# Fitting a minibinder to the helical face of ribosomal protein L17

This site on 50S ribosomal protein L17, from the Parcubacteria group, poses a problem of mixed chemistry. Its helices expose aromatic and aliphatic side chains right beside charged ones, so a binder has to cover the greasy patches without stranding polar groups away from water.

Target sequence: MFSIKRKFHRKVGQRRNFVRILAHDLIMHERMETTDARAREVRPVVEKLVTIAKRQQLASLRLLLRRLPVDAANKLYYDIAPKYKERKGGYLRIVKMSGYRKRDAAQKAVVSFV

The starting binder, 90 residues long, faced these helices with a β-sheet and a loop.

Starting sequence: DEDDLREVRRIARRAYRASRDGRRVTVRGRFRGDEFRLRVRRNGAYDSFVAEARLRDDNQIVHLFAKRNRDGELIAYLDYRGERFKVRVD

In silico complex, binder last:
Amino acid sequence: MFSIKRKFHRKVGQRRNFVRILAHDLIMHERMETTDARAREVRPVVEKLVTIAKRQQLASLRLLLRRLPVDAANKLYYDIAPKYKERKGGYLRIVKMSGYRKRDAAQKAVVSFV
Amino acid sequence: DEDDLREVRRIARRAYRASRDGRRVTVRGRFRGDEFRLRVRRNGAYDSFVAEARLRDDNQIVHLFAKRNRDGELIAYLDYRGERFKVRVD
């Protein structure tokens, strides 16, 4: 799964910062409008973090802090993740935005916690 | 236990007030016979803070997180010796 993605060339720092910013905003607002491509990129990252947070151990919070700003890590750990105790995945929903689309415009979507 | 929740609220309120005075402050906490000094940090633009202390006897971590919810209520969570408490502070 993630080992295949690690084989792709990527820009160090820029991708990490980009994903971290998106994850931070999604966790803090619990809903985010963005491009469909960005939503699909951030969803698996945040769902993995929810799985880590669901363990509800302080060691899990420490792992989250390596990946997220302090406020997002704590919110995910204390507020969001406990809601999904009985769910085994699928914590995020992506809904493409309806309406008129320009031919060269990026498809917009809303990603949110279910 | 109502007495426990009242003490957690008191600790969280002190930490909240301290967080408004600066980014990093220490406050004294007392709970179930333990005395500890919480190091308080406010992070982000989301009106939240964290506080942490290490218990003298066994180095266990006391960890507090608080944020305002959408209704403007300050909600705090305290992890203490493997137990978690959740309180509305104000």

All structures and changes in binding described here were computed, not measured. Each candidate was made from, and compared with, the best design so far, called the template.

## Phe65Leu

Binder Phe65, on strand 4, lay against target Asn74, Lys75 and Tyr78. Leucine there ranked worse. The candidate could not be placed reliably, but a branched side chain may cover this stretch of helix less well than a flat ring.

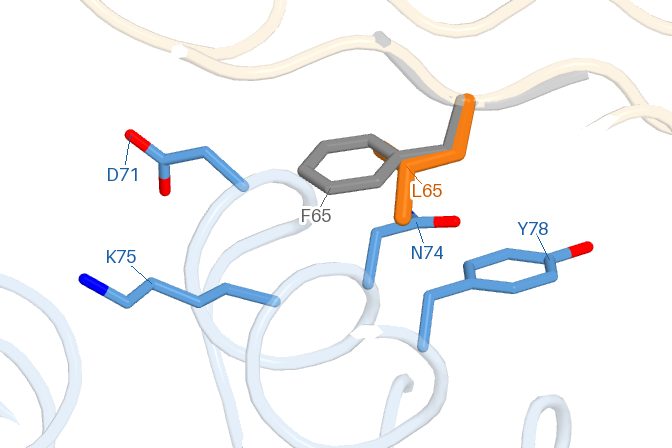
Phe65Leu overlaid on the template's pose, with the old side chain in gray, the new in orange, and target Asp71, Asn74, Lys75 and Tyr78 in blue. Dashes in these pictures mark polar contacts in a single prediction; some don't hold up in repeat predictions, and the text doesn't count them.

## Asp79Ile + Arg84Tyr

Binder Asp79, on strand 5, hydrogen-bonded to target Tyr78. Binder Arg84, on strand 6, leaned on that tyrosine and hydrogen-bonded to target Gln56 and Tyr77. The pair was disfavored by the calculation and gave no dependable pose. Lost hydrogen bonds are a plausible cause, though neither mutation was isolated.

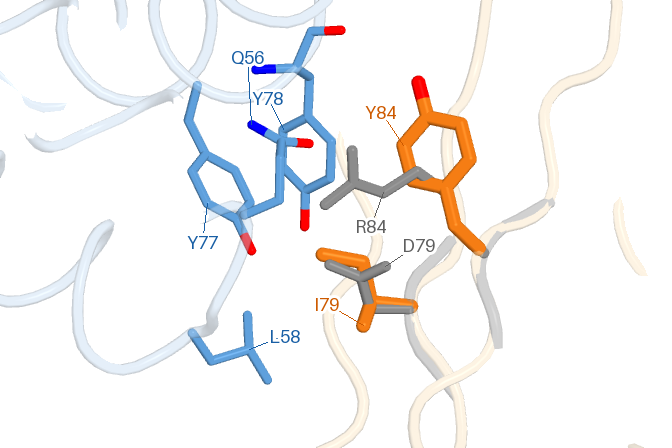
Asp79Ile + Arg84Tyr overlaid on the template's pose, with target Gln56, Leu58, Tyr77 and Tyr78.

## Tyr16Arg

Binder Tyr16, in helix 1, had no consistent contact with the target. Arginine was predicted to be damaging, and the docking became uncertain. The contacts do not explain this.

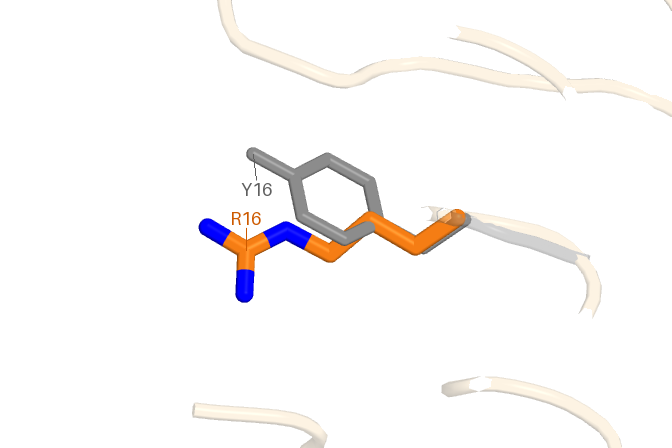
Tyr16Arg overlaid on the template's pose, with no target residue near enough to draw.

## Tyr46Glu

From a binder loop, Tyr46 rested on target His24, Met28 and His29. Glutamate was computed to be unfavorable. No clear pose emerged, but a carboxylate is probably a poor substitute for a ring against methionine and histidines.

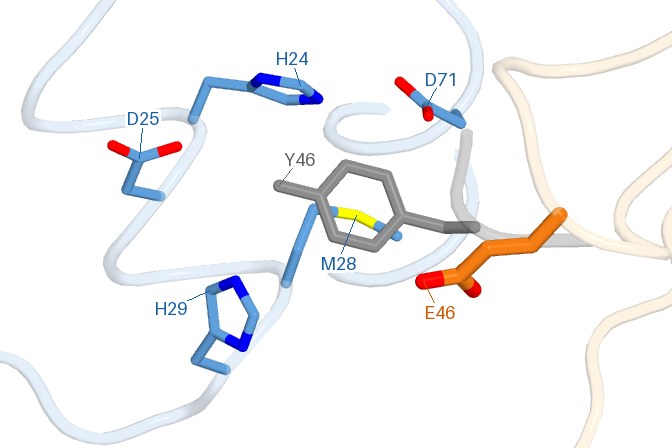
Tyr46Glu overlaid on the template's pose, near target His24, Asp25, Met28 and His29.

## Lys67Arg + Arg84Met

Binder Lys67, on strand 4, formed a salt bridge with target Asp79 while lying against the like-charged target Lys75. Binder Arg84 engaged target Gln56, Tyr77 and Tyr78. This candidate ranked worse, with its placement unresolved. Methionine cannot reproduce arginine's hydrogen bonds, although either mutation could have been responsible.

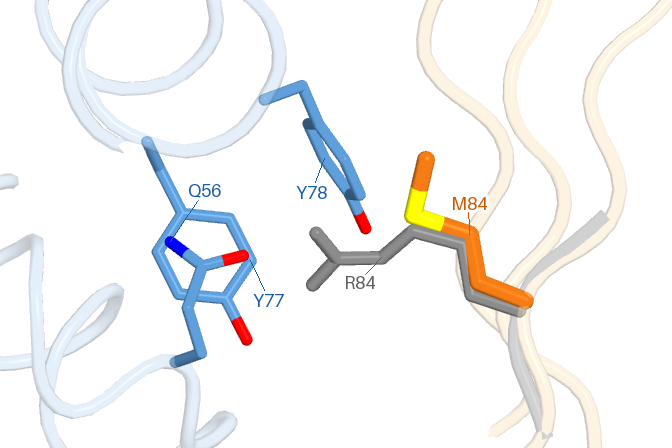
Arg84Met overlaid on the template's pose, with target Gln56, Tyr77 and Tyr78.

## Asp3Arg + Ser48Thr

Binder Asp3, in helix 1, made no lasting target contact, and Ser48, on strand 3, only grazed target Asp71. The calculation favored the pair, which became the template. Arg3 stayed out of the interface, while Thr48 settled against target Asp71. Threonine's extra methyl and preference for strands may have helped, but a contribution from Arg3 cannot be excluded.

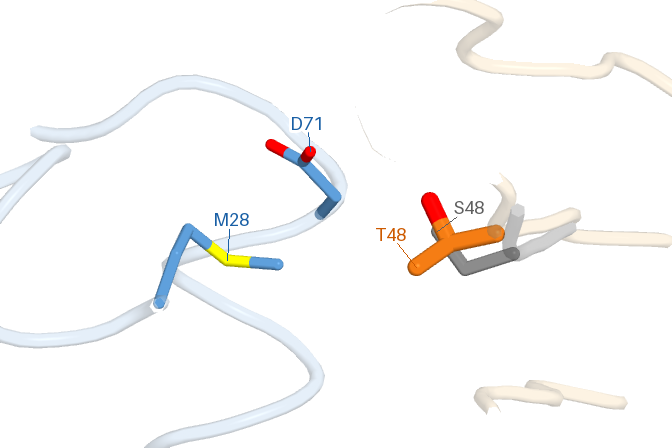
Ser48Thr, with target Met28 and Asp71.

## Tyr77Phe

The binder's Tyr77, on strand 5, touched target Tyr78 and Asp79 and hydrogen-bonded to the latter. Phenylalanine was predicted to be damaging, leaving no trustworthy pose. Since only the hydroxyl was removed, its hydrogen bond probably mattered.

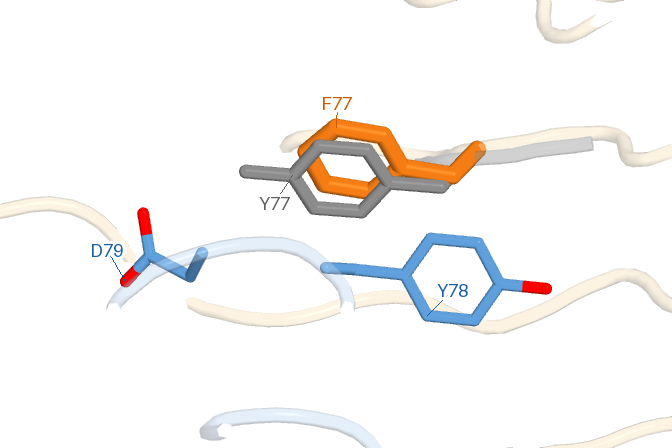
Tyr77Phe overlaid on the template's pose, with target Tyr78 and Asp79.

## Phe65His + Lys67Glu

Binder Phe65 covered target Asn74, Lys75 and Tyr78, and binder Lys67 paired with target Asp79. The double mutation ranked far worse and could not be docked with confidence. Glutamate would face another acid, and histidine would make the ring more polar; either could have been costly.

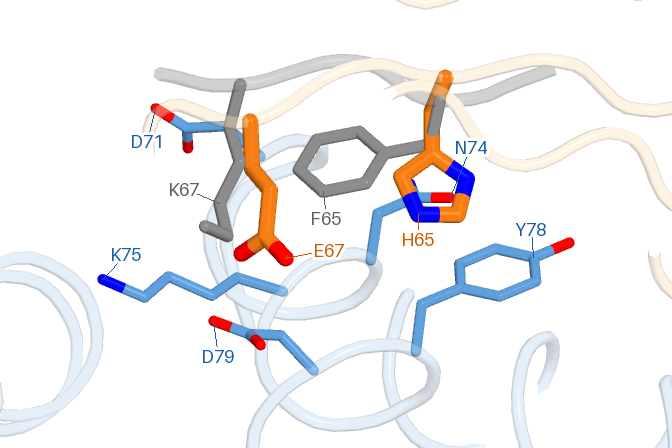
Phe65His + Lys67Glu overlaid on the template's pose, near target Asn74, Lys75, Tyr78 and Asp79.

## Tyr46Ile + Arg84Thr

Binder Tyr46 sat on target His24, Met28 and His29, while binder Arg84 reached target Gln56, Tyr77 and Tyr78. The calculation strongly disfavored these replacements. No reliable pose was found, but both short, β-branched side chains may have lacked the necessary reach.

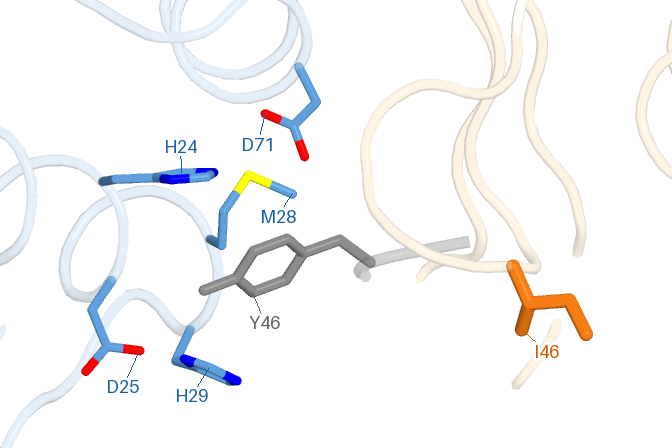
Tyr46Ile overlaid on the template's pose, near target His24, Met28 and His29.

## Ala51Gly + His63Asn

Binder Ala51, on strand 3, had no regular target partner. Binder His63, on strand 4, hydrogen-bonded to target Asn74 and touched target Tyr78. This candidate ranked far better and became the template.

Asn63 only brushed target Leu61 and Tyr78, and Gly51 made no steady contact. Elsewhere, binder Thr48 gained a hydrogen bond to target Asp71, and binder Val50 came against target Asn74. The smaller residues may have let the sheet seat more closely, though the credit cannot be divided between them.

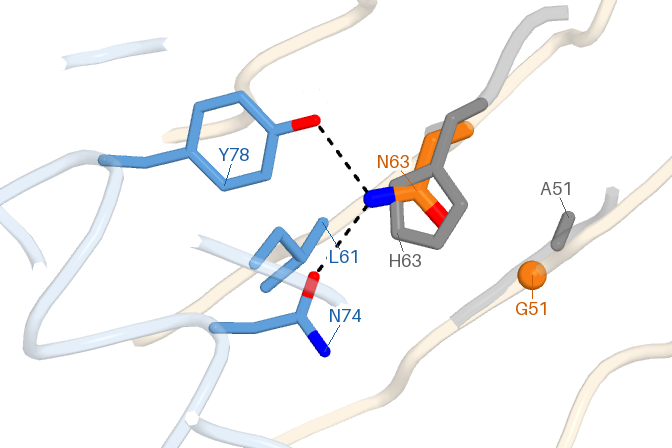
Ala51Gly + His63Asn, with target Leu61, Asn74 and Tyr78.

## Tyr46Arg + Thr48Gly

Binder Tyr46 now hydrogen-bonded to target Asp25 besides covering the histidine and methionine patch, and binder Thr48 bonded to target Asp71. The pair was computed to be highly unfavorable, with no settled pose. Losing the ring, the threonine hydroxyl or both probably outweighed any attraction between arginine and the nearby acids.

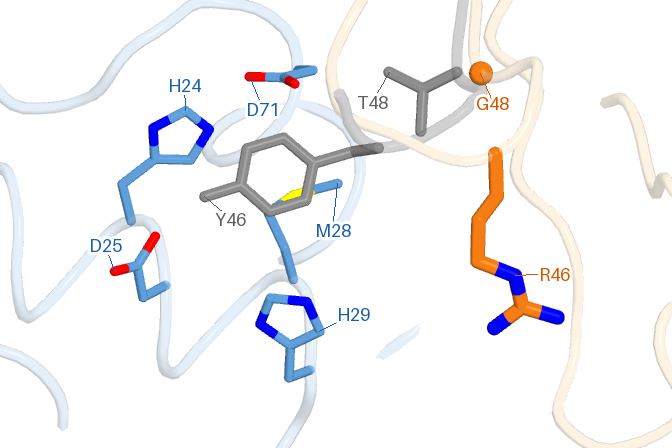
Tyr46Arg + Thr48Gly overlaid on the template's pose, with target His24, Asp25, Met28, His29 and Asp71.

## Lys67Phe

Binder Lys67 still lay along target Lys75 and formed its salt bridge with target Asp79. Phenylalanine was predicted to be highly advantageous and was carried forward.

The ring packed against both of the lysine's partners. Binder Thr48 and Phe65 gained packing against target Asp71, while Val50 left target Asn74 and Phe65 left target Tyr78. The salt bridge was evidently dispensable. A neutral ring probably suits adjacent opposite charges because it covers their side-chain carbons and repels neither, unlike lysine, arginine or glutamate.

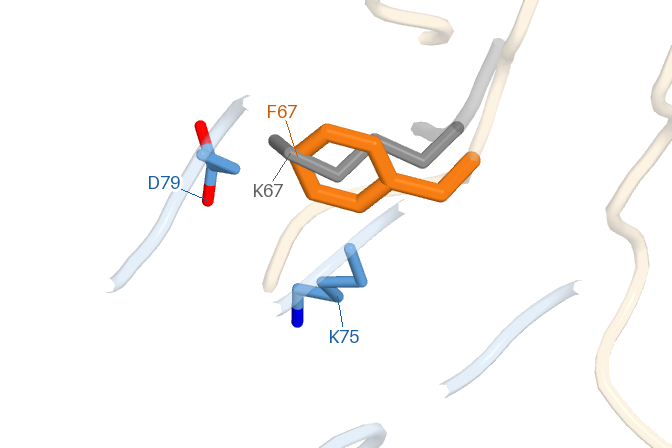
Lys67Phe, with target Lys75 and Asp79.

## Phe65Tyr

In the new template, binder Phe65 contacted target Asp71, Asn74 and Lys75. Adding a hydroxyl was strongly disfavored by the calculation. Tyr65 touched target Asn74, Lys75 and Tyr78, and binder Val50 regained target Asn74. However, binder Thr48 lost its hold on target Asp71, and binder Asn63 lost a hydrogen bond that it made to target Tyr78 in the template. Accommodating the hydroxyl may have displaced the sheet.

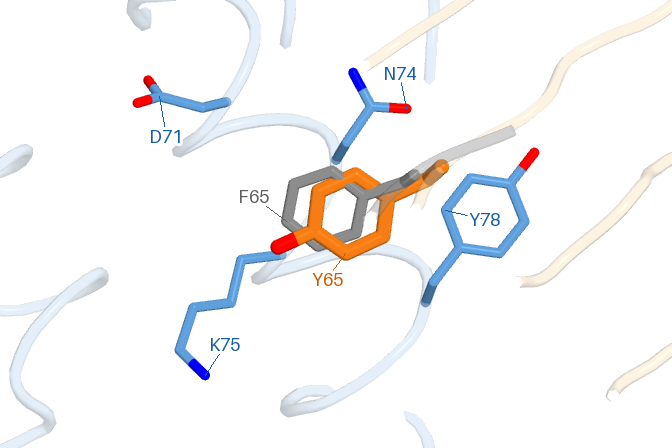
Phe65Tyr, with target Asp71, Asn74, Lys75 and Tyr78.

## Phe65Ser

Serine removed the same binder ring from target Asp71, Asn74 and Lys75. It ranked worse. Ser65 hydrogen-bonded to target Asn74, and binder Thr48 and Val50 found new packing, but the hydrogen bonds from Thr48 and Asn63 again disappeared. The phenyl ring seems to help keep those neighbors aligned with their partners.

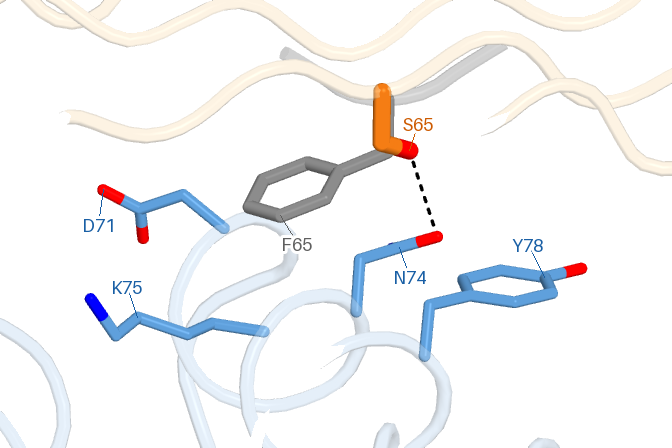
Phe65Ser, with target Asp71, Asn74, Lys75 and Tyr78.

## Tyr46Leu + Thr48Val

Binder Tyr46 covered target His24, Met28 and His29, and binder Thr48 bonded to target Asp71. The aliphatic replacements were predicted to be very damaging. Neither kept a consistent contact, and the binder shifted, bringing its Ile61 against target Leu58. Hydrophobicity alone apparently could not anchor this end of the interface.

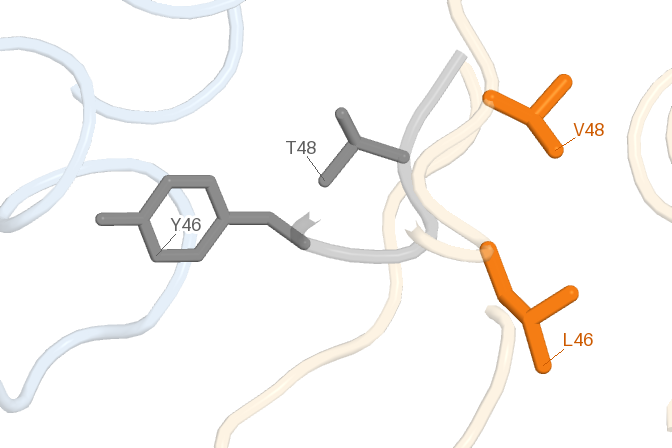
Tyr46Leu + Thr48Val, with the old binder overlaid on the new pose and no target residue near enough to draw.

## Lys86Asn

Binder Lys86, on strand 6, just skimmed target Asp79. Asparagine was predicted to be tolerated, ranking about the same, and was not retained. Asn86 had no persistent contact, while binder Asn43 gained packing against target Asp71. The lysine's glancing contact probably contributed little.

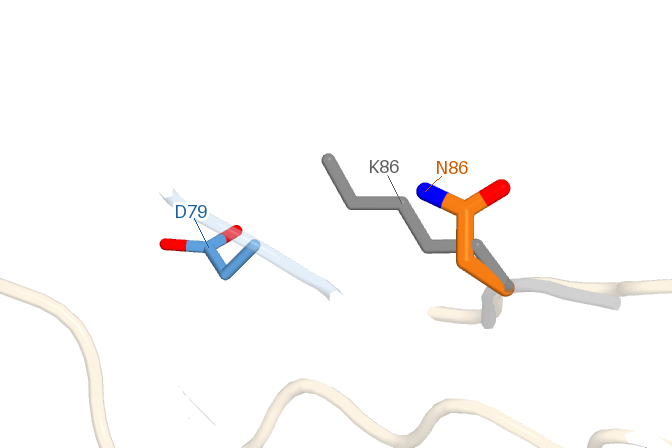
Lys86Asn, with target Asp79.

## Arg41Tyr + Asn43Arg

On binder strand 2, Arg41 had no stable target contact and Asn43 hydrogen-bonded to target Asp71. The pair was computed to be unfavorable. Tyr41 found no partner, and Arg43 lay on target Val70 instead of pairing with the aspartate. Binder Phe65 regained target Tyr78, but binder Tyr46 left its patch entirely, which may explain the cost.

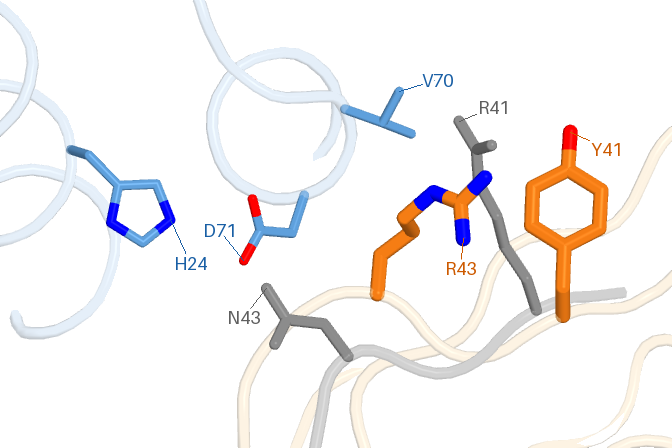
Arg41Tyr + Asn43Arg, with target His24, Val70 and Asp71.

## Arg41Glu + Arg84Glu

Binder Arg41 lay outside the interface, while Arg84 hydrogen-bonded to target Gln56 and rested on target Tyr78. Reversing both charges ranked worse. Glu41 remained unengaged, and Glu84 kept the packing but lost the hydrogen bond. That loss, or the added negative charge, may have outweighed a new bond from binder Asn63 to target Asn74.

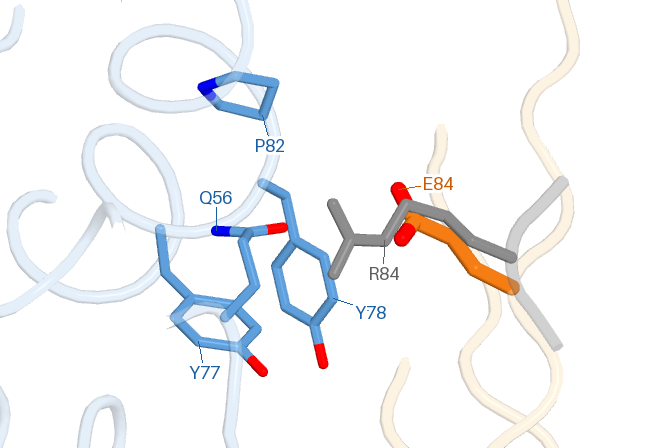
Arg84Glu, with target Gln56, Tyr77, Tyr78 and Pro82.

## Asp3Arg + Ser48Thr + Ala51Gly + His63Asn + Lys67Phe

The best design carried these five mutations. It ranked far better than the start, and its interface was predicted with confidence.

Final sequence: DERDLREVRRIARRAYRASRDGRRVTVRGRFRGDEFRLRVRRNGAYDTFVGEARLRDDNQIVNLFAFRNRDGELIAYLDYRGERFKVRVD

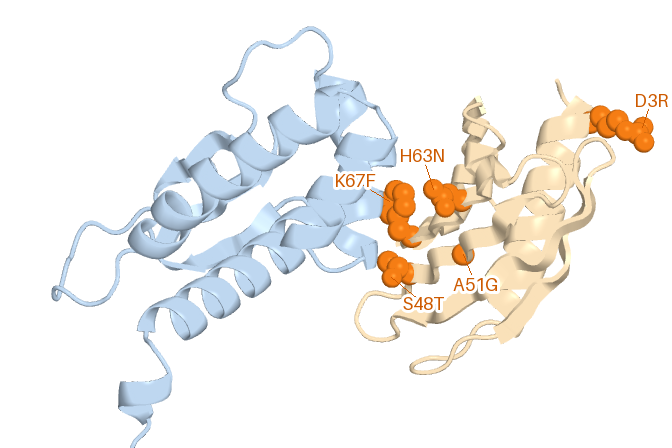
The final complex, with the target in pale blue, the binder in pale orange and side chains that differ from the start as orange spheres.

## What this target wants from a binder

The predictions favor phenylalanines at binder positions 65 and 67, lying along the target helix from Asp71 to Asp79. At 65, both smaller residues and tyrosine were disfavored; at 67, neutral packing outranked a salt bridge.

Around these rings, they favor hydrogen bonding: binder Asn43 and Thr48 to target Asp71, binder Asn63 and Asp79 to target Tyr78, binder Tyr77 to target Asp79, and binder Arg84 to target Gln56. Of these, only Tyr77 was tested alone, and Asn63 arrived together with Gly51. They also favor a tyrosine at binder position 46, over target His24, Met28 and His29.

The calculations argue against charged or aliphatic residues at 46, and against trading the hydrogen-bonding side chains for purely hydrophobic ones. They also caution against assuming that a residue outside the interface, such as binder Tyr16, is free to change.